# Substitutions in a minibinder against a DUF488 protein

The target is a bacterial DUF488 domain-containing protein, possibly one domain of a longer chain: MTTELFTIGYARATQDALTGVLVDTGVKLLADIRALPLSRRPGFSKTSLATATQNAGMTYRHFKHLGTPREGRDAARRGDLGTLRHIYEGQLELPEALAQMAELQALAQEGRTCLLCYCEETAKCHRALLIEAAFEDWLIRDLHAGPTIP

Its site is mostly helical, with a nonpolar patch (Leu98, Met101, Ala102, Ala133, Ala134) and polar residues including Arg85, Glu89, Glu93, Gln105 and Glu132.

The starting 93-residue minibinder is our first baseline, the design each candidate must beat: NSNETPEEREYRKRKSRRLAMIKMIMLLNRLEGSGDEELLDFLRDALEAASKGEEEGLIGEWIEKSKKFRDKYRNLDPKAAEIFQKLIKALKA

All structures and binding outcomes here come from computation, not measurement.

## Methionine in place of Asn29, glycine in place of Lys86

What happens when binder helices 1 and 4 each give up a polar side chain?

Result: Predicted affinity is essentially unchanged, and the baseline stays. Met29 gains contact with target Ala102 and Glu103, while Gly86 loses lysine's glancing touch on target Gln109. The effects may be small or may cancel.

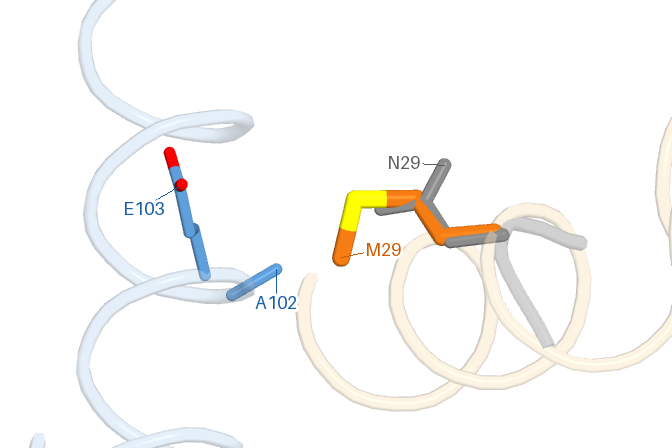
Methionine in place of Asn29 near target Ala102 and Glu103, with the old side chain gray, the new orange and the target blue. In every panel, a dashed line is a polar contact in that particular model; the description keeps to bonds found in a majority of the models.

## Tryptophan in place of Arg18, tyrosine in place of Lys79

How do aromatic rings compare with positive charges on these helices?

Result: Predicted affinity decreases sharply. Arg18 originally lies against target Leu98, Met101 and Ala133, hydrogen-bonding to the Ala133 backbone, while Lys79 pairs with target Glu110. The candidate cannot be placed reliably, so its contacts are unknown.

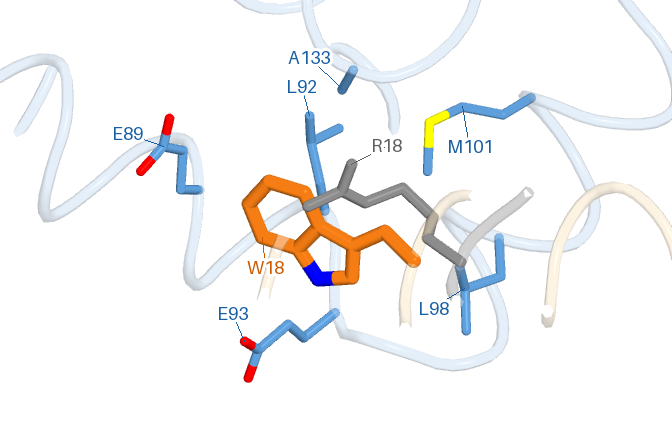
Tryptophan in place of Arg18, with target Leu98, Met101 and Ala133.

## Isoleucine in place of Arg18, valine in place of Ile25

And smaller, branched side chains on helix 1?

Result: The model finds binding far less likely, with no dependable arrangement. Isoleucine cannot supply arginine's side-chain hydrogen bond, and valine may cover target Leu98, Ala99 and Ala102 less well than Ile25.

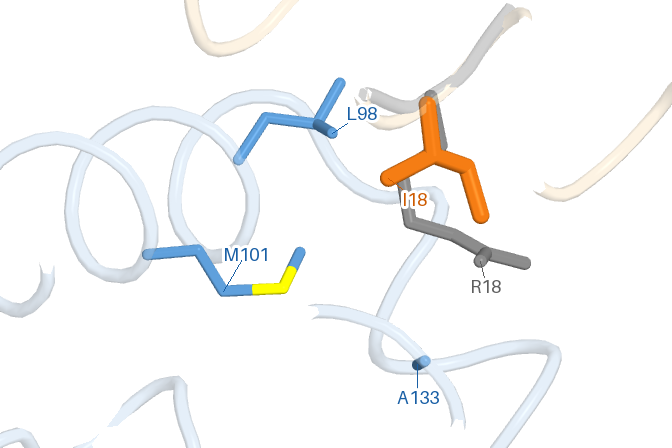
Isoleucine in place of Arg18, overlaid on the earlier pose, with target Leu98, Met101 and Ala133.

## Phenylalanine in place of Tyr11 and Leu19, leucine in place of Lys79

What does a less polar binder surface do?

Result: It is computed to be unfavorable. Phe19 meets target Ala134 more fully than leucine, but Phe11 loses the hydrogen bond to target Glu132, and Leu79 the salt bridge to target Glu110. Those losses may outweigh the packing.

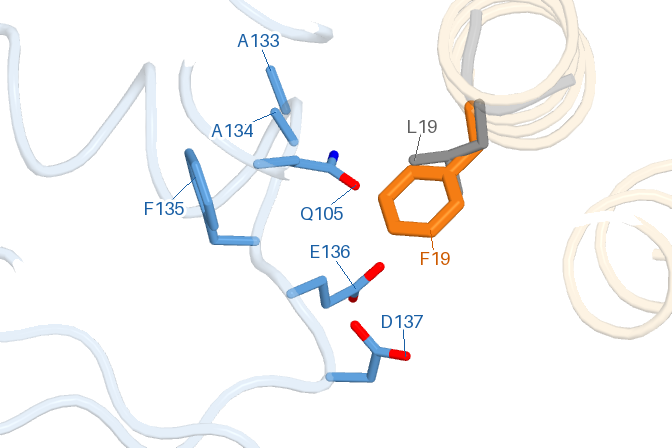
Phenylalanine in place of Leu19, near target Ala133 and Ala134.

## Glutamine in place of Met21, leucine in place of Ile22, arginine in place of Lys86

Do substitutions of similar size matter?

Result: Predicted affinity decreases greatly, and the binder's placement becomes uncertain. In the baseline, Met21 rests on target Leu98, and Ile22 on target Met101 and Ala102. Added polarity or altered branching may disrupt that nonpolar fit.

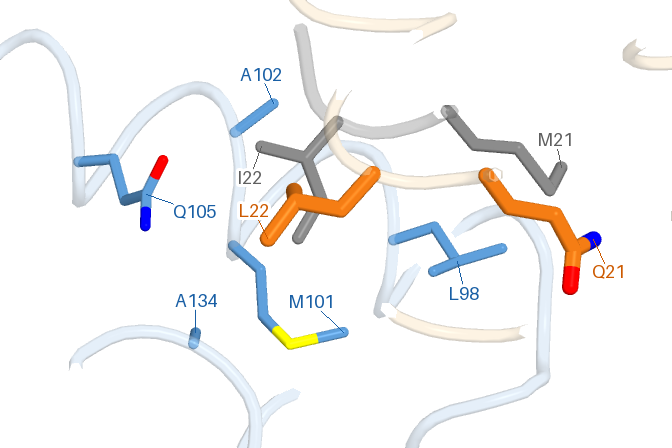
Glutamine in place of Met21 and leucine in place of Ile22, with target Leu98, Met101 and Ala102.

## Histidine in place of Arg14, tyrosine in place of Lys23

What if rings replace two charges on helix 1?

Result: Predicted affinity increases, making this the baseline. His14 trades a salt bridge with target Glu93 for packing and a hydrogen bond, while Tyr23 only grazes target Gln105, lysine's former hydrogen-bond partner. Binder Tyr11 gains hydrogen bonds to target Arg85 and Glu89, so the benefit may be partly indirect.

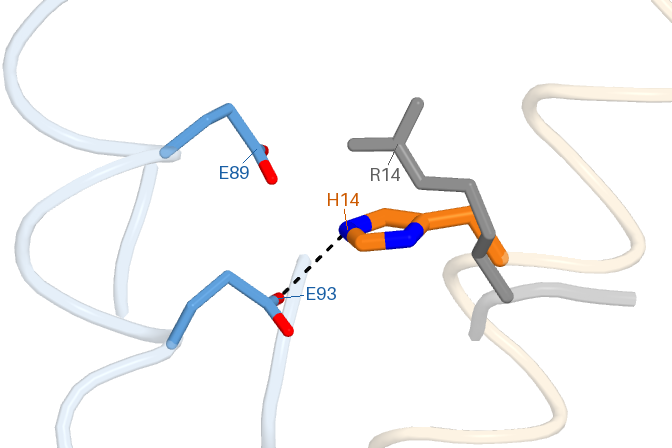
Histidine in place of Arg14, with target Glu89 and Glu93.

## Glutamate in place of Tyr11, arginine in place of His14

How do opposite charges fare early in helix 1?

Result: The pair is computed to be unfavorable. Glu11 loses tyrosine's hydrogen bonds and probably repels nearby target Glu89. Arg14 scarcely reaches target Glu93, histidine's partner.

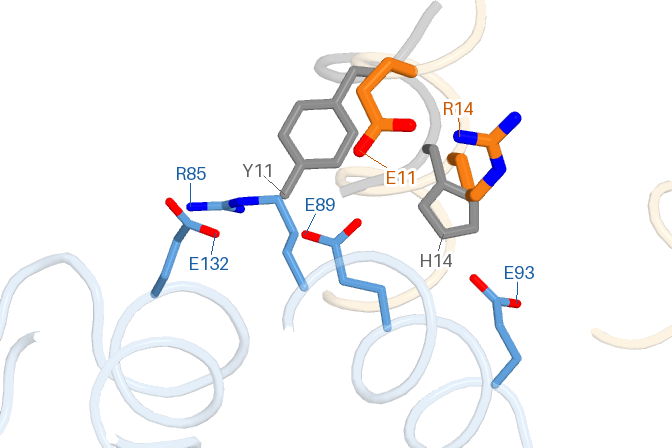
Glutamate in place of Tyr11 and arginine in place of His14, with target Arg85, Glu89 and Glu93.

## Asparagine in place of Tyr23, threonine in place of Lys86

What about small polar residues on helices 1 and 4?

Result: By the model, binding is less likely. Asn23, like tyrosine, only brushes target Gln105, and Thr86 loses a marginal contact with target Gln109. These differences do not readily explain the decline.

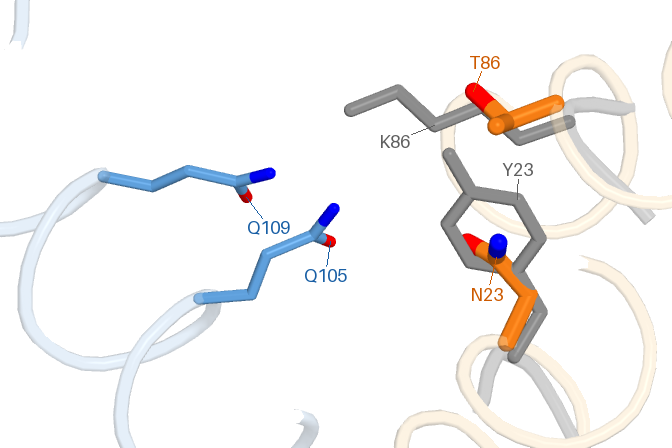
Asparagine in place of Tyr23 and threonine in place of Lys86, with target Gln105 and Gln109.

## Lysine in place of Gly53, serine in place of Lys86

What follows when a loop gains lysine and helix 4 loses one?

Result: Predicted affinity increases, and both substitutions join the baseline. Lys53 newly skims target Glu93, while Ser86 leaves target Gln109. The gain may arise elsewhere: binder His14 switches its hydrogen bond to target Glu89, and binder Arg18 and Ile22 gain packing against target Ala133 and Ala134, respectively.

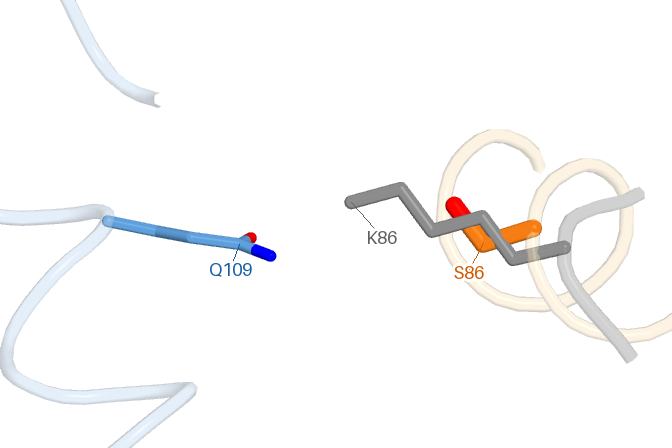
Serine in place of Lys86, with target Gln109.

## Asparagine in place of Lys15 and Tyr23

How does helix 1 respond to two short amides?

Result: Predicted affinity decreases steeply. Asn15 loses lysine's salt bridges to target Glu132 and Glu136, and Asn23 loses the hydrogen bond that Tyr23 now makes to target Gln105. Asparagine seems too short at both positions.

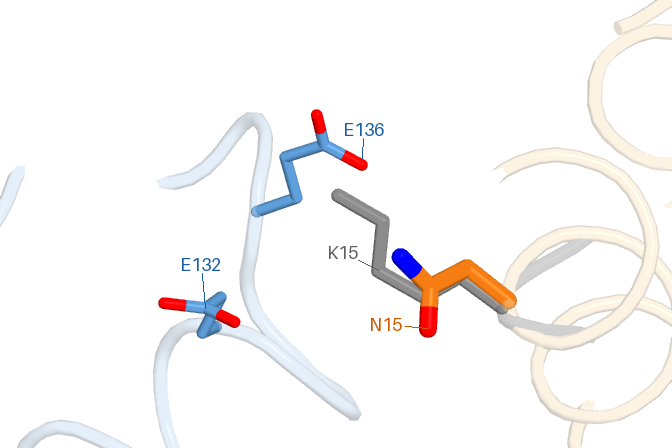
Asparagine in place of Lys15, with target Glu132 and Glu136.

## Histidine in place of Tyr11, aspartate in place of Glu48, valine in place of Ala80

What comes of modest substitutions across helices 1, 2 and 4?

Result: Together they are computed to be unfavorable. His11 loses tyrosine's hydrogen bonds to target Arg85, Glu89 and Glu132, plausibly through shorter reach. Binder positions 48 and 80 have no lasting target contact before or after.

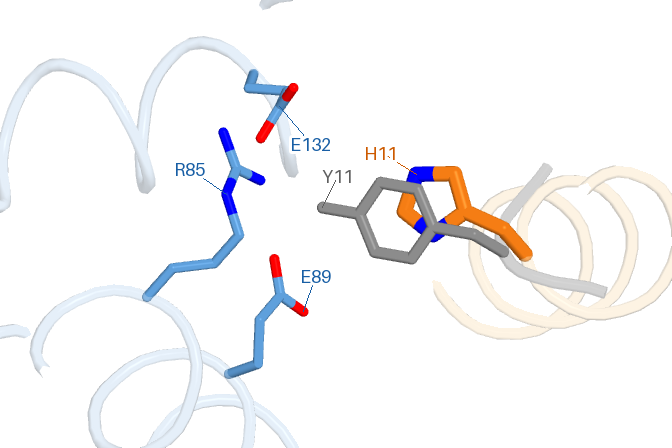
Histidine in place of Tyr11, with target Arg85, Glu89 and Glu132.

## Valine in place of Ile22, asparagine in place of Tyr23, leucine in place of Met26

What does shortening these helix 1 side chains do?

Result: Binding becomes much less likely, by the model. Val22 keeps target Met101 and Ala102 but loses Ala134, and Asn23 loses target Gln105. Leu26 retains methionine's partners, target Ala102, Gln105 and Ala106, making the other two substitutions likelier causes.

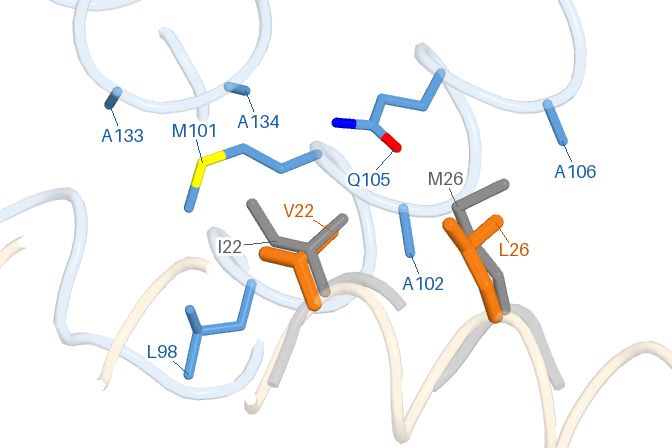
Valine in place of Ile22 and leucine in place of Met26, with target Met101, Ala102, Ala106 and Ala134.

## Arginine in place of His14 and Leu19, glutamate in place of Lys92

How does a more positive helix 1 suit this acidic site?

Result: Predicted affinity decreases. Arg14 forms salt bridges with histidine's partners, target Glu89 and Glu93, and Arg19 adds one to target Glu136. However, binder Lys15 and Arg18 lose bridges, and Tyr11 loses its bond to target Arg85, suggesting that new pairs displace useful ones. Binder position 92 stays off the interface.

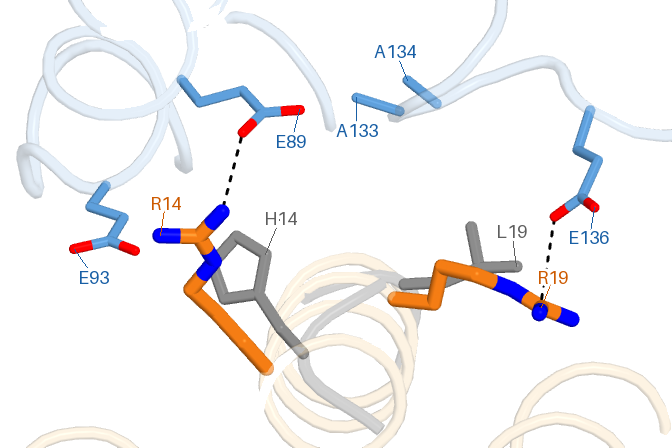
Arginine in place of His14 and Leu19, with target Glu89, Glu93 and Glu136.

## Phenylalanine in place of Tyr11, valine in place of Ile22

What if helix 1 sheds a hydroxyl and a methyl group?

Result: The trimming is computed to be unfavorable. Phe11 cannot make tyrosine's hydrogen bonds to target Arg85, Glu89 and Glu132, and Val22 again misses target Ala134. Either loss could be responsible.

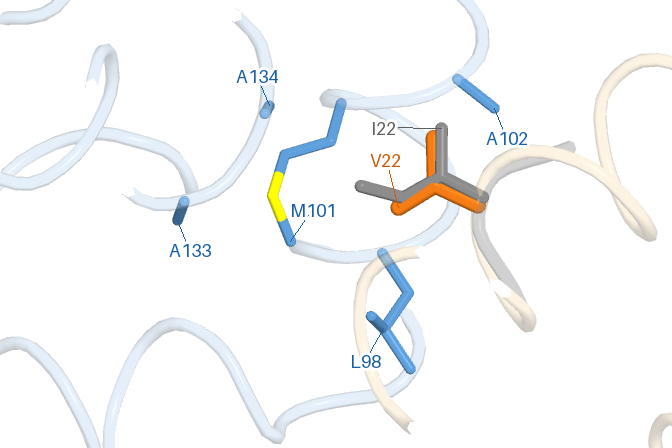
Valine in place of Ile22, with target Met101, Ala102 and Ala134.

## Asparagine in place of Asp41, lysine in place of Ala49, glutamate in place of Lys67

Does rearranging charge on helices 2 and 3 matter?

Result: Predicted affinity increases, and this candidate becomes the baseline. None of these positions holds contact with the target before or after, so contacts leave the gain unexplained.

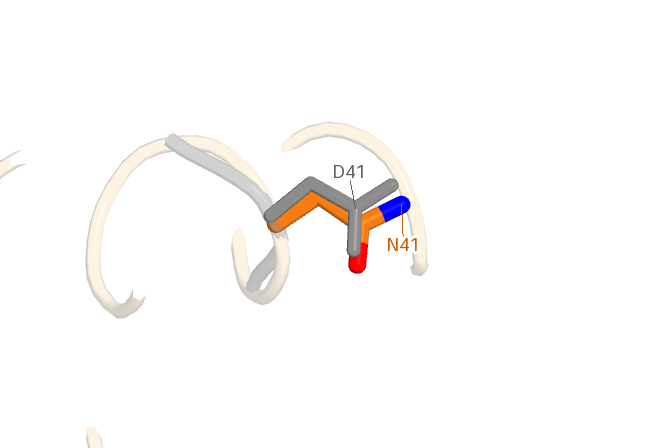
Asparagine in place of Asp41, with no target residue near enough to draw.

## Valine in place of Leu19, leucine in place of Tyr23

How do smaller aliphatic residues fare midway along helix 1?

Result: They are computed to be strongly unfavorable. Leu23 cannot keep tyrosine's hydrogen bond to target Gln105, and Val19 grazes only target Ala133, where leucine also brushes Ala134. Binder His14 loses its bond to target Glu89 and Arg18 its packing on target Met101, suggesting a wider disturbance.

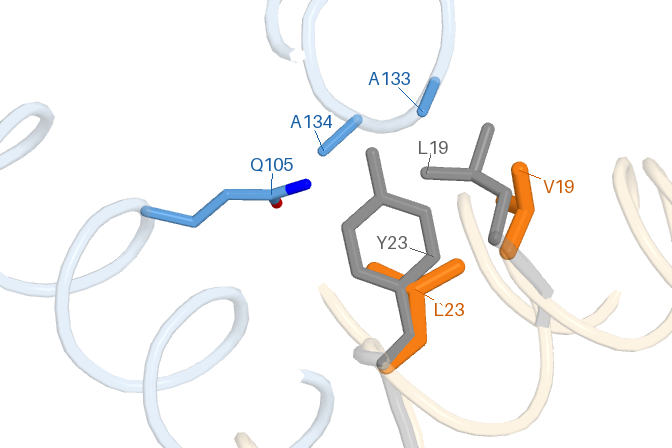
Valine in place of Leu19 and leucine in place of Tyr23, with target Gln105, Ala133 and Ala134.

## What this target wants from a binder

The best design carries His14, Tyr23, Asn41, Lys49, Lys53, Glu67 and Ser86. Its interface is confidently modelled, and it is predicted to be far more likely to bind than the start: NSNETPEEREYRKHKSRRLAMIYMIMLLNRLEGSGDEELLNFLRDALEKASKKEEEGLIGEWIEKSEKFRDKYRNLDPKAAEIFQSLIKALKA

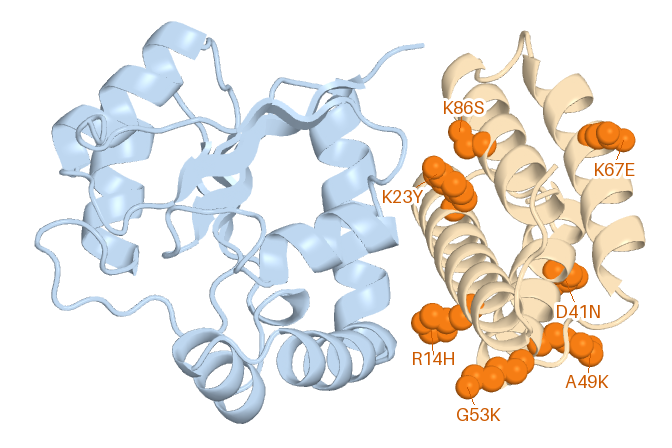
The final complex, with the target pale blue, the binder pale orange and substituted side chains as orange spheres.

The predictions favor an interface carried by binder helix 1. At its polar end, they favor Tyr11, whose hydroxyl can both donate and accept hydrogen bonds among target Arg85, Glu89 and Glu132, and a compact His14 beside target Glu89 and Glu93. Binder Arg18 suits the boundary, pairing its charge with target Glu89 while its long chain lies on the nonpolar patch. Further along, hydrophobic Ile22, Ile25 and Met26 cover the surface around target Ala102, and Tyr23 reaches target Gln105.

The predictions disfavor candidates that remove the hydroxyl at binder position 11, replace Arg18 or Ile22, or shorten Lys15 or Tyr23. Extra arginines bring no predicted benefit where existing bonds are lost. Because every candidate combines substitutions, each preference for a single position remains an inference.